A methionine in a surface loop, next to a tyrosine, marks this site on a Bacteroidales RelE/ParE family toxin from a type II toxin-antitoxin system. The binder is a helical minibinder of 94 residues. Nothing here is measured: every structure and every effect on binding is a prediction.

Target sequence: MAEVIWSKKANRKRIAFLTYGEKEFGRKAAVKMNERIEGYIQTLAGNPYMGIIEPLLYGRRKTYHSLVVHKLVKLIYSVDEATNSIHITDVWDTRREPRTQAGNLTK

Starting binder: NFEENSPEAKAYYERSREIAKKQEPRAMPKIEKLKKTAKGPDAKVALKVAEILREAKEKNLSDVDIPQKLQEAFAKAGPATADFAKKYNELLAQ

Structure prediction before any mutation:
Amino acid sequence: MAEVIWSKKANRKRIAFLTYGEKEFGRKAAVKMNERIEGYIQTLAGNPYMGIIEPLLYGRRKTYHSLVVHKLVKLIYSVDEATNSIHITDVWDTRREPRTQAGNLTK
Amino acid sequence: NFEENSPEAKAYYERSREIAKKQEPRAMPKIEKLKKTAKGPDAKVALKVAEILREAKEKNLSDVDIPQKLQEAFAKAGPATADFAKKYNELLAQ
Repeated sequence: MAEVIWSKKANRKRIAFLTYGEKEFGRKAAVKMNERIEGYIQTLAGNPYMGIIEPLLYGRRKTYHSLVVHKLVKLIYSVDEATNSIHITDVWDTRREPRTQAGNLTK
Repeated sequence: NFEENSPEAKAYYERSREIAKKQEPRAMPKIEKLKKTAKGPDAKVALKVAEILREAKEKNLSDVDIPQKLQEAFAKAGPATADFAKKYNELLAQ
């Protein structure tokens, strides 16, 4: 199974998203969402290419995939076959403008 | 439960449908090409992918719904179809 590595940015965005969810919807909802994300990560570790290549990131130097973990949340990741690792590089809130989030990855 | 019906979420889904409309015509010929040589588990997942893409056009599915259905199909097919999933994704990115 591939090793899953969260970037500092992606981990910060995951924490911010869950913190917002706890404030707005309560601790139980935030815990369930985190468990959902971890379940998708476990499945992804065994199936690195199950996420499609993200159309908004076509043509970038790296190949970026997206994994939909909730109707409102995507994880952006790349596969490093040389190290058998998956790098989670961003978390997209589907309520935000996708082009803005895609632009941030080029920086 | 995170809010799915906010005005922001609705705006995102409308834009996602526009993106999906542009991608769906590109995807169908590529899956048909892969189906010609797919065998065993790859053949089963290729049929499922084609079904998802037809459903997406019929129901005007979004750029969130289509990838979610595809990733579920690949996850259910399991690691034996990992090379097929990689090939399909690479063809779409060309």

That methionine is the target's M50, met by Q71, F74 and A75 from the binder's third helix. The fourth helix lies along the target's Y49, I52 and I53, while the binder's N-terminal loop and first helix reach the target's K71, L72, T94 and P98. Each step makes one change to the current lead, the best design so far, beginning with the starting binder.

## Step 1: K86->F

Is the K86->F variant predicted to be worse at binding the target than the current lead?

Result: Yes, far worse. In the binder's fourth helix, K86 rests against the target's Y49 and forms a salt bridge with its E81. Phenylalanine keeps the tyrosine contact but has no charge to offer the glutamate, which probably explains the loss. The lysine stays.

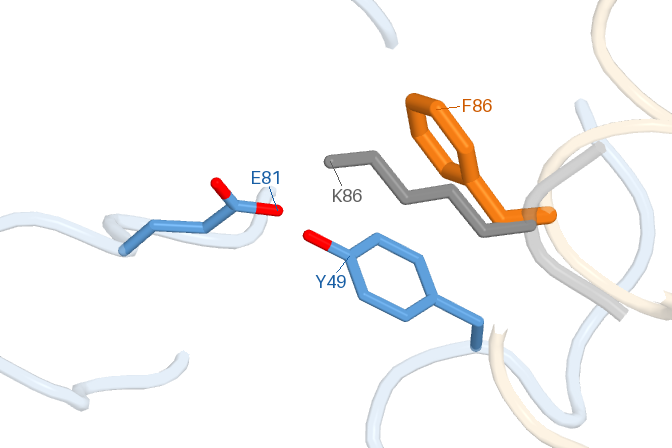
K86->F beside the target's Y49 and E81, with the old side chain in gray, the new one in orange and target residues in blue. Here and below, any dashes link polar atoms that lie close in one sampled model; the text counts only contacts that most of the models share.

## Step 2: R15->W

Would the R15->W variant outcompete the current lead for the target?

Result: No, it is predicted to lose by a wide margin. R15, in the binder's first helix, has no lasting contact with the target, whereas tryptophan reaches the target's L56, P98 and R99. These added contacts do not explain the decline, and the change is dropped.

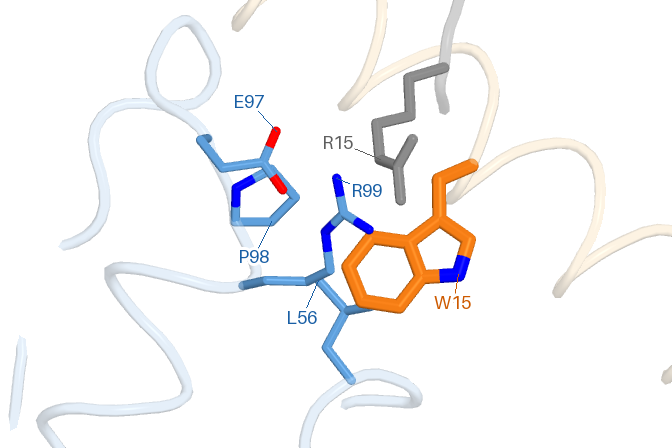
R15->W with the target's L56, E97, P98 and R99.

## Step 3: E4->L

What happens to affinity when E4->L is introduced into the binder?

Result: Predicted affinity holds steady. E4, in the binder's N-terminal loop, touches the target's K71 and L72. Leucine keeps only L72, while the binder's V64 gains contact with the target's V68. The glutamate's charge seems to contribute little despite the nearby lysine. With no clear gain, the current lead stands.

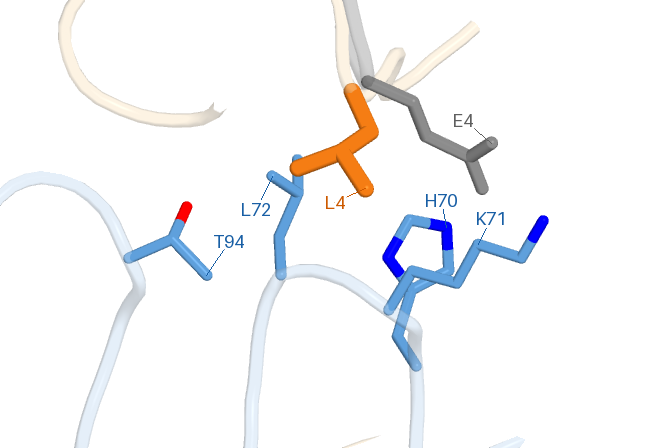
E4->L near the target's H70, K71, L72 and T94.

## Step 4: V64->K

Is it correct to say that the V64->K variant outperforms the current lead?

Result: No, predicted binding is on par. V64, in the binder's third helix, only grazes the target's K71, and a lysine in its place finds no regular partner. There appears to be little to lose here, and the change is not kept.

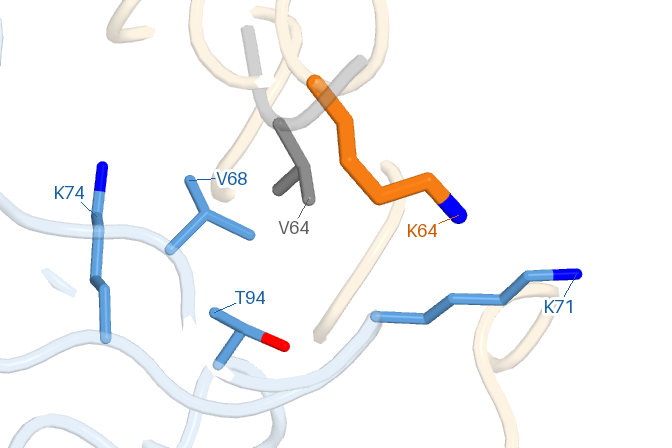
V64->K with the target's V68, K71, K74 and T94.

## Step 5: A93->F

Does A93->F leave binding intact?

Result: No, it impairs predicted binding. A93, at the end of the binder's fourth helix, sits against the target's I53 and Y58. Phenylalanine retains both, reaches the target's P55 and adds a backbone hydrogen bond to Y58. The contacts alone do not account for the setback, though the spot may suit a small side chain. Alanine stays.

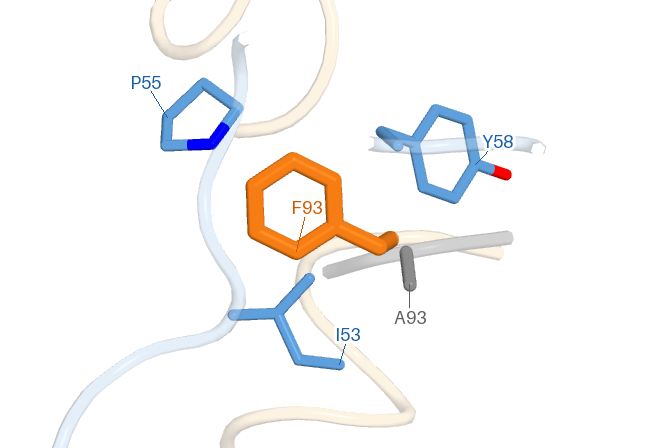
A93->F beside the target's I53, P55 and Y58.

## Step 6: A82->K

Could A82->K cost the binder some of its grip on the target?

Result: No, the modelled grip tightens. A82, in the binder's fourth helix, scarcely reaches the target's Y49. Lysine lies against both Y49 and the neighbouring P48, and elsewhere the binder's F2 meets the target's R95. No salt bridge appears, so the benefit plausibly comes from lysine's long hydrocarbon stem covering the two rings. This variant becomes the current lead.

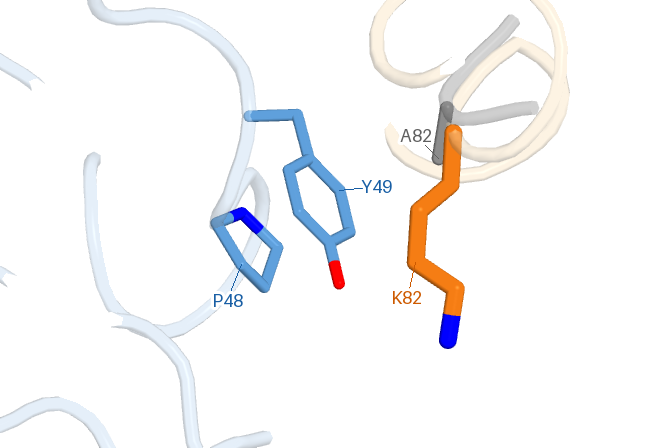
A82->K beside the target's P48 and Y49.

## Step 7: F74->M

Is the F74->M variant worse at binding the target than the current lead?

Result: Yes, it is predicted to be much worse. F74, in the binder's third helix, presses on the target's M50, and so does its replacement. The difference may lie in the quality of that contact: a rigid aromatic ring pairs well with methionine's sulfur and may also brace the binder's helices, as a flexible chain does less well. Phenylalanine stays.

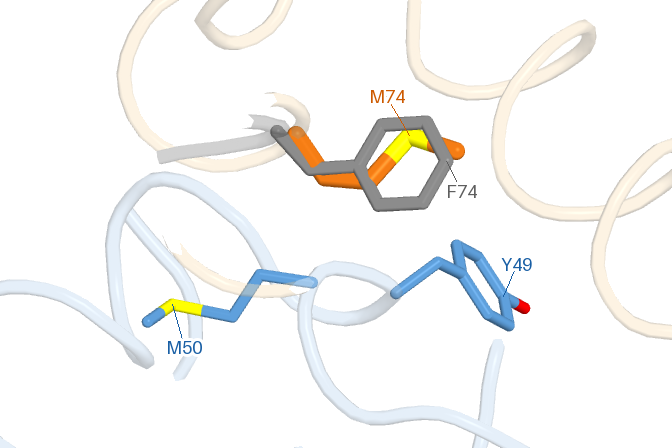
F74->M with the target's Y49 and M50.

## Step 8: F2->H

Would the F2->H variant outcompete the current lead for the target?

Result: Plausibly not; they look evenly matched in the prediction. F2, in the binder's N-terminal loop, lies against the target's T94, R95 and R96. Histidine settles by the target's L72 instead, and the binder's R15 picks up the target's L56. Such an easy exchange of partners suggests a mobile tail. The current lead is unchanged.

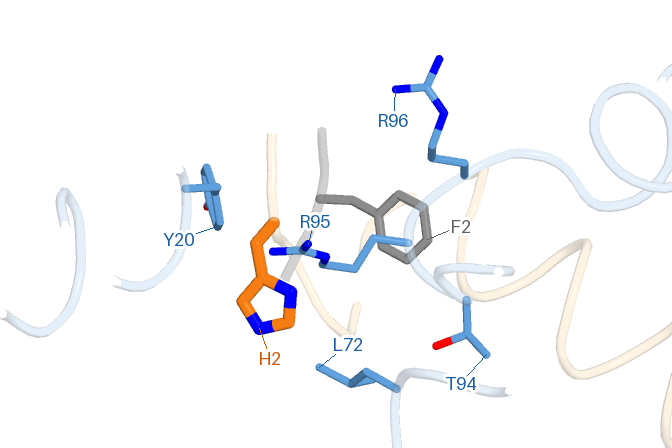
F2->H with the target's Y20, L72, T94, R95 and R96.

## Step 9: A93->N

What happens to affinity when A93->N is introduced?

Result: Computed affinity falls. At the end of the binder's fourth helix, asparagine touches the target's I53 and Y58 just as alanine does, but finds no hydrogen bond for its amide. Since both a polar and an aromatic replacement fare worse, a preference for small size is the simplest inference. Alanine again stays.

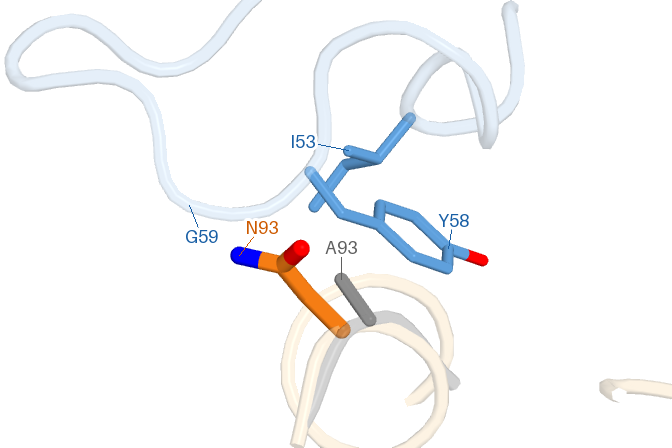
A93->N near the target's I53, Y58 and G59.

## Step 10: A9->L

Is it correct to say that the A9->L variant binds better than the current lead?

Result: No, the two are predicted to perform alike. A9, in the binder's first helix, makes no consistent target contact. Leucine extends to the target's P98, and the binder's R15 meets the target's L56. This extra nonpolar contact apparently counts for little, and the change is set aside.

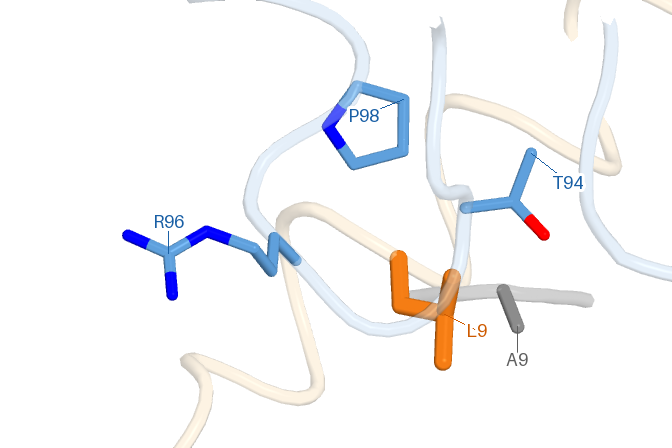
A9->L near the target's T94, R96 and P98, with the old binder laid onto the new pose.

## Step 11: A75->W

Does A75->W leave binding intact?

Result: No, modelled binding weakens. A75, in the binder's third helix, adjoins the target's M50, and tryptophan also reaches the target's T43. However, the binder's I19, Q23 and K82 lose touch with the target's P55, Y58 and P48, respectively. The binder's D63 gains a backbone hydrogen bond to the target's K74 but nears the like-charged E54, while the binder's R15 nears the target's R99. The bulky ring seems to shift the whole binder, and it is not kept.

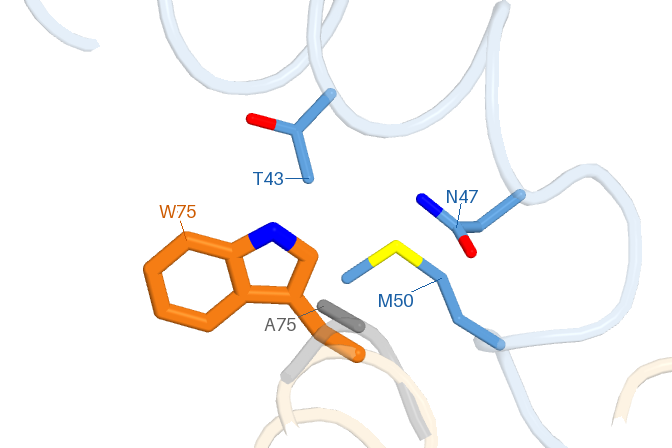
A75->W beside the target's T43, N47 and M50.

## Step 12: A75->H

Could A75->H cost the binder some of its grip?

Result: Yes, the predicted grip loosens sharply. Like tryptophan, histidine adds the target's T43 to alanine's contact with M50. The binder's F74 gains a backbone hydrogen bond to the target's N47, but the binder's K82 comes away from the target's P48 and Y49. Both results suggest little spare room here, and a polar ring beside methionine may carry a further cost. Alanine remains.

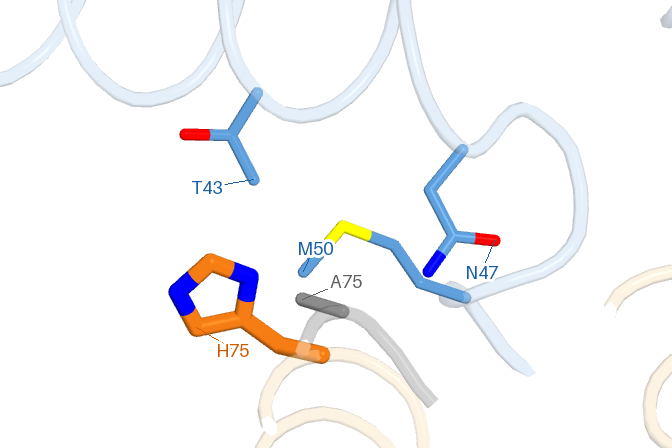
A75->H beside the target's T43, N47 and M50.

## Step 13: Q71->K

Is the Q71->K variant a worse binder than the current lead?

Result: Yes, far worse in the prediction. Q71, in the binder's third helix, nestles among the target's M50, L67 and V68 and hydrogen bonds to the V68 backbone. The variant cannot be placed reliably on the target, so its contacts are unknown. A reasonable guess is that lysine cannot reproduce the amide's bond and brings a charge into nonpolar surroundings. Glutamine stays.

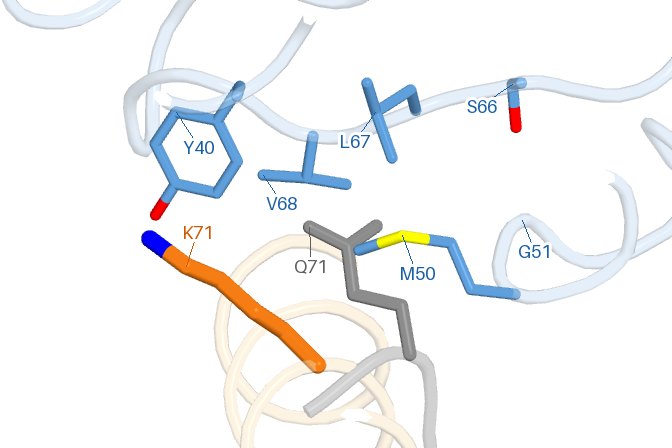
Q71->K near the target's M50, L67 and V68, with the variant laid onto the earlier design's pose.

## Step 14: P67->Q

Would the P67->Q variant outcompete the current lead for the target?

Result: Yes, the prediction suggests it would. P67, in the binder's third helix, touches the target's I52, while glutamine spans both I52 and V68. Elsewhere, the binder's F2 gains the target's F17 and M33, and the binder's Y13 gains the target's K71, although the binder's Q23 and K82 leave the target's Y58 and P48. Longer reach may explain the gain, as may removing a proline from a helix. The change joins A82->K in the current lead.

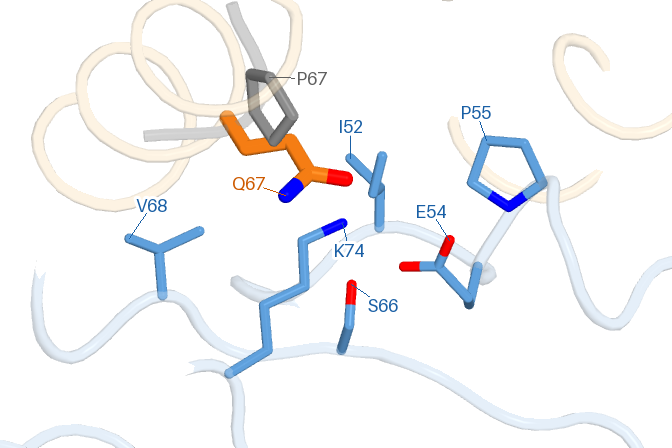
P67->Q with the target's I52, E54, P55, S66, V68 and K74.

## Step 15: F74->M

What happens to affinity when F74->M is introduced now that the binder carries Q67?

Result: Predicted affinity falls steeply, as before. Methionine again preserves the contact with the target's M50, and this time the salt bridge between the binder's D63 and the target's K74 is lost. A large decline in both backgrounds strengthens the inference that the ring itself matters. The change is discarded.

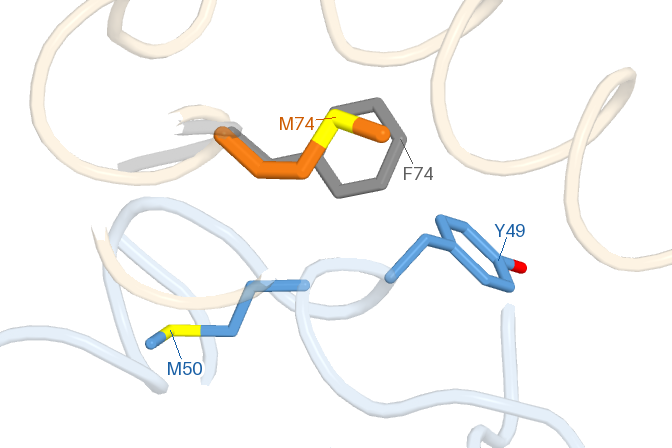
F74->M with the target's Y49 and M50.

## Step 16: Q68->M

Is it correct to say that the Q68->M variant outperforms the current lead?

Result: No, computed binding is about equal. Q68, in the binder's third helix, hydrogen bonds to the target's Y40 and leans on its V68. Methionine keeps only the latter contact. The binder's Y13, D63 and V64 also part from the target's L72, K74 and V68, respectively. The contacts do not explain why these losses cost so little, though a more hydrophobic partner for V68 might compensate. Glutamine is retained.

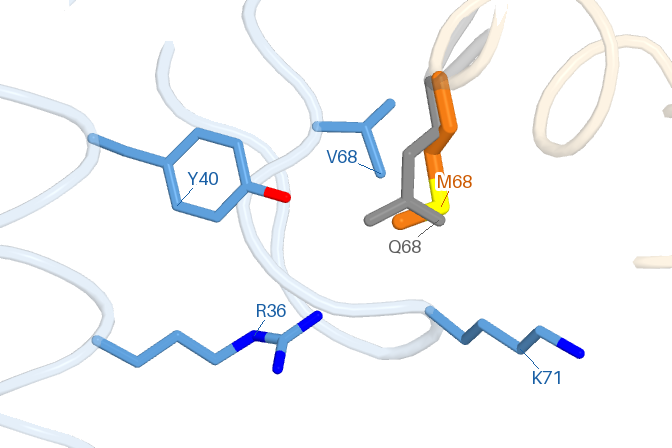
Q68->M near the target's R36, Y40, V68 and K71.

## Step 17: K35->A

Does K35->A leave binding intact?

Result: No, it is expected to impair binding. Neither lysine nor alanine at this position in the binder's first helix holds a contact with the target. Farther off, the binder's F2 trades the target's F17 and M33 for R96, the binder's Y13 loses the target's K71, and the binder's Y12 gains the target's L56. With no local contact to explain it, the effect is presumably indirect. Lysine stays.

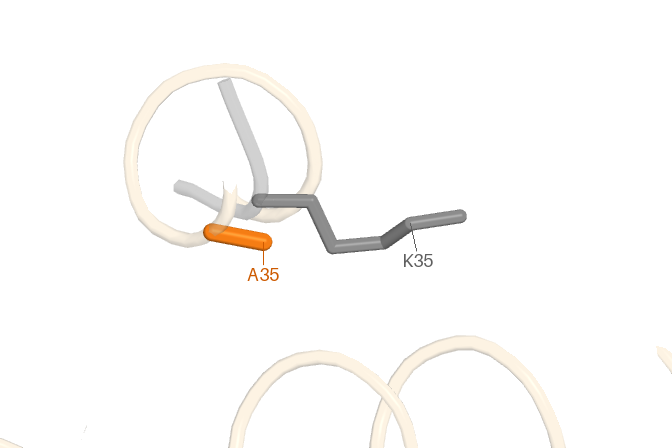
K35->A, with no target residue close enough to be drawn.

## What this target wants

The best design overall carries P67->Q + A82->K and is predicted to bind better than the start, with a confidently modelled interface.

Final binder: NFEENSPEAKAYYERSREIAKKQEPRAMPKIEKLKKTAKGPDAKVALKVAEILREAKEKNLSDVDIQQKLQEAFAKAGPATKDFAKKYNELLAQ

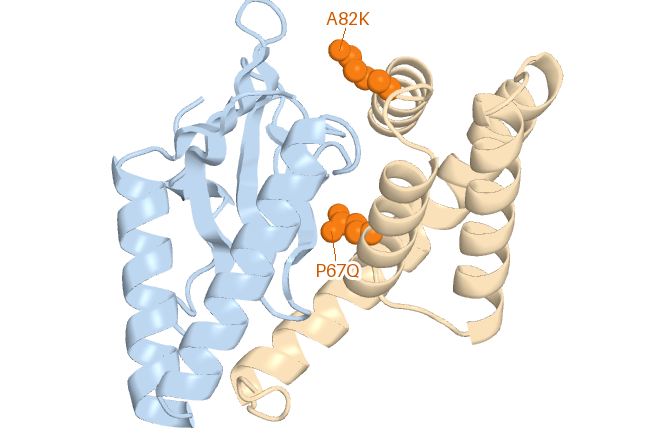
The whole final complex, with the target in pale blue, the binder in pale orange and the side chains from P67->Q + A82->K as orange spheres.

The predictions favor an interface carried by the binder's third and fourth helices. Around the target's M50, they favor an aromatic ring at binder position 74, a small alanine at 75, and a glutamine at 71 that bonds to the backbone of the target's V68. At binder position 67, a glutamine spanning the target's I52 and V68 is preferred to proline.

Along the target's Y49, they favor lysines at binder positions 82 and 86, the first apparently for its long stem and the second for its charge opposite the target's E81. The binder's N89 bonds to the target's backbone in both the starting and final designs, though no step tests it. Binder position 93 does best with alanine among the residues tried.

Binder positions 2, 4, 9, 64 and 68 tolerate the changes tried, without benefit. The predictions argue against larger side chains at 75 and 93, methionine at 74, lysine at 71 and phenylalanine at 86. They also disfavor R15->W and K35->A, so a binder residue that stays clear of the target is not necessarily free to change.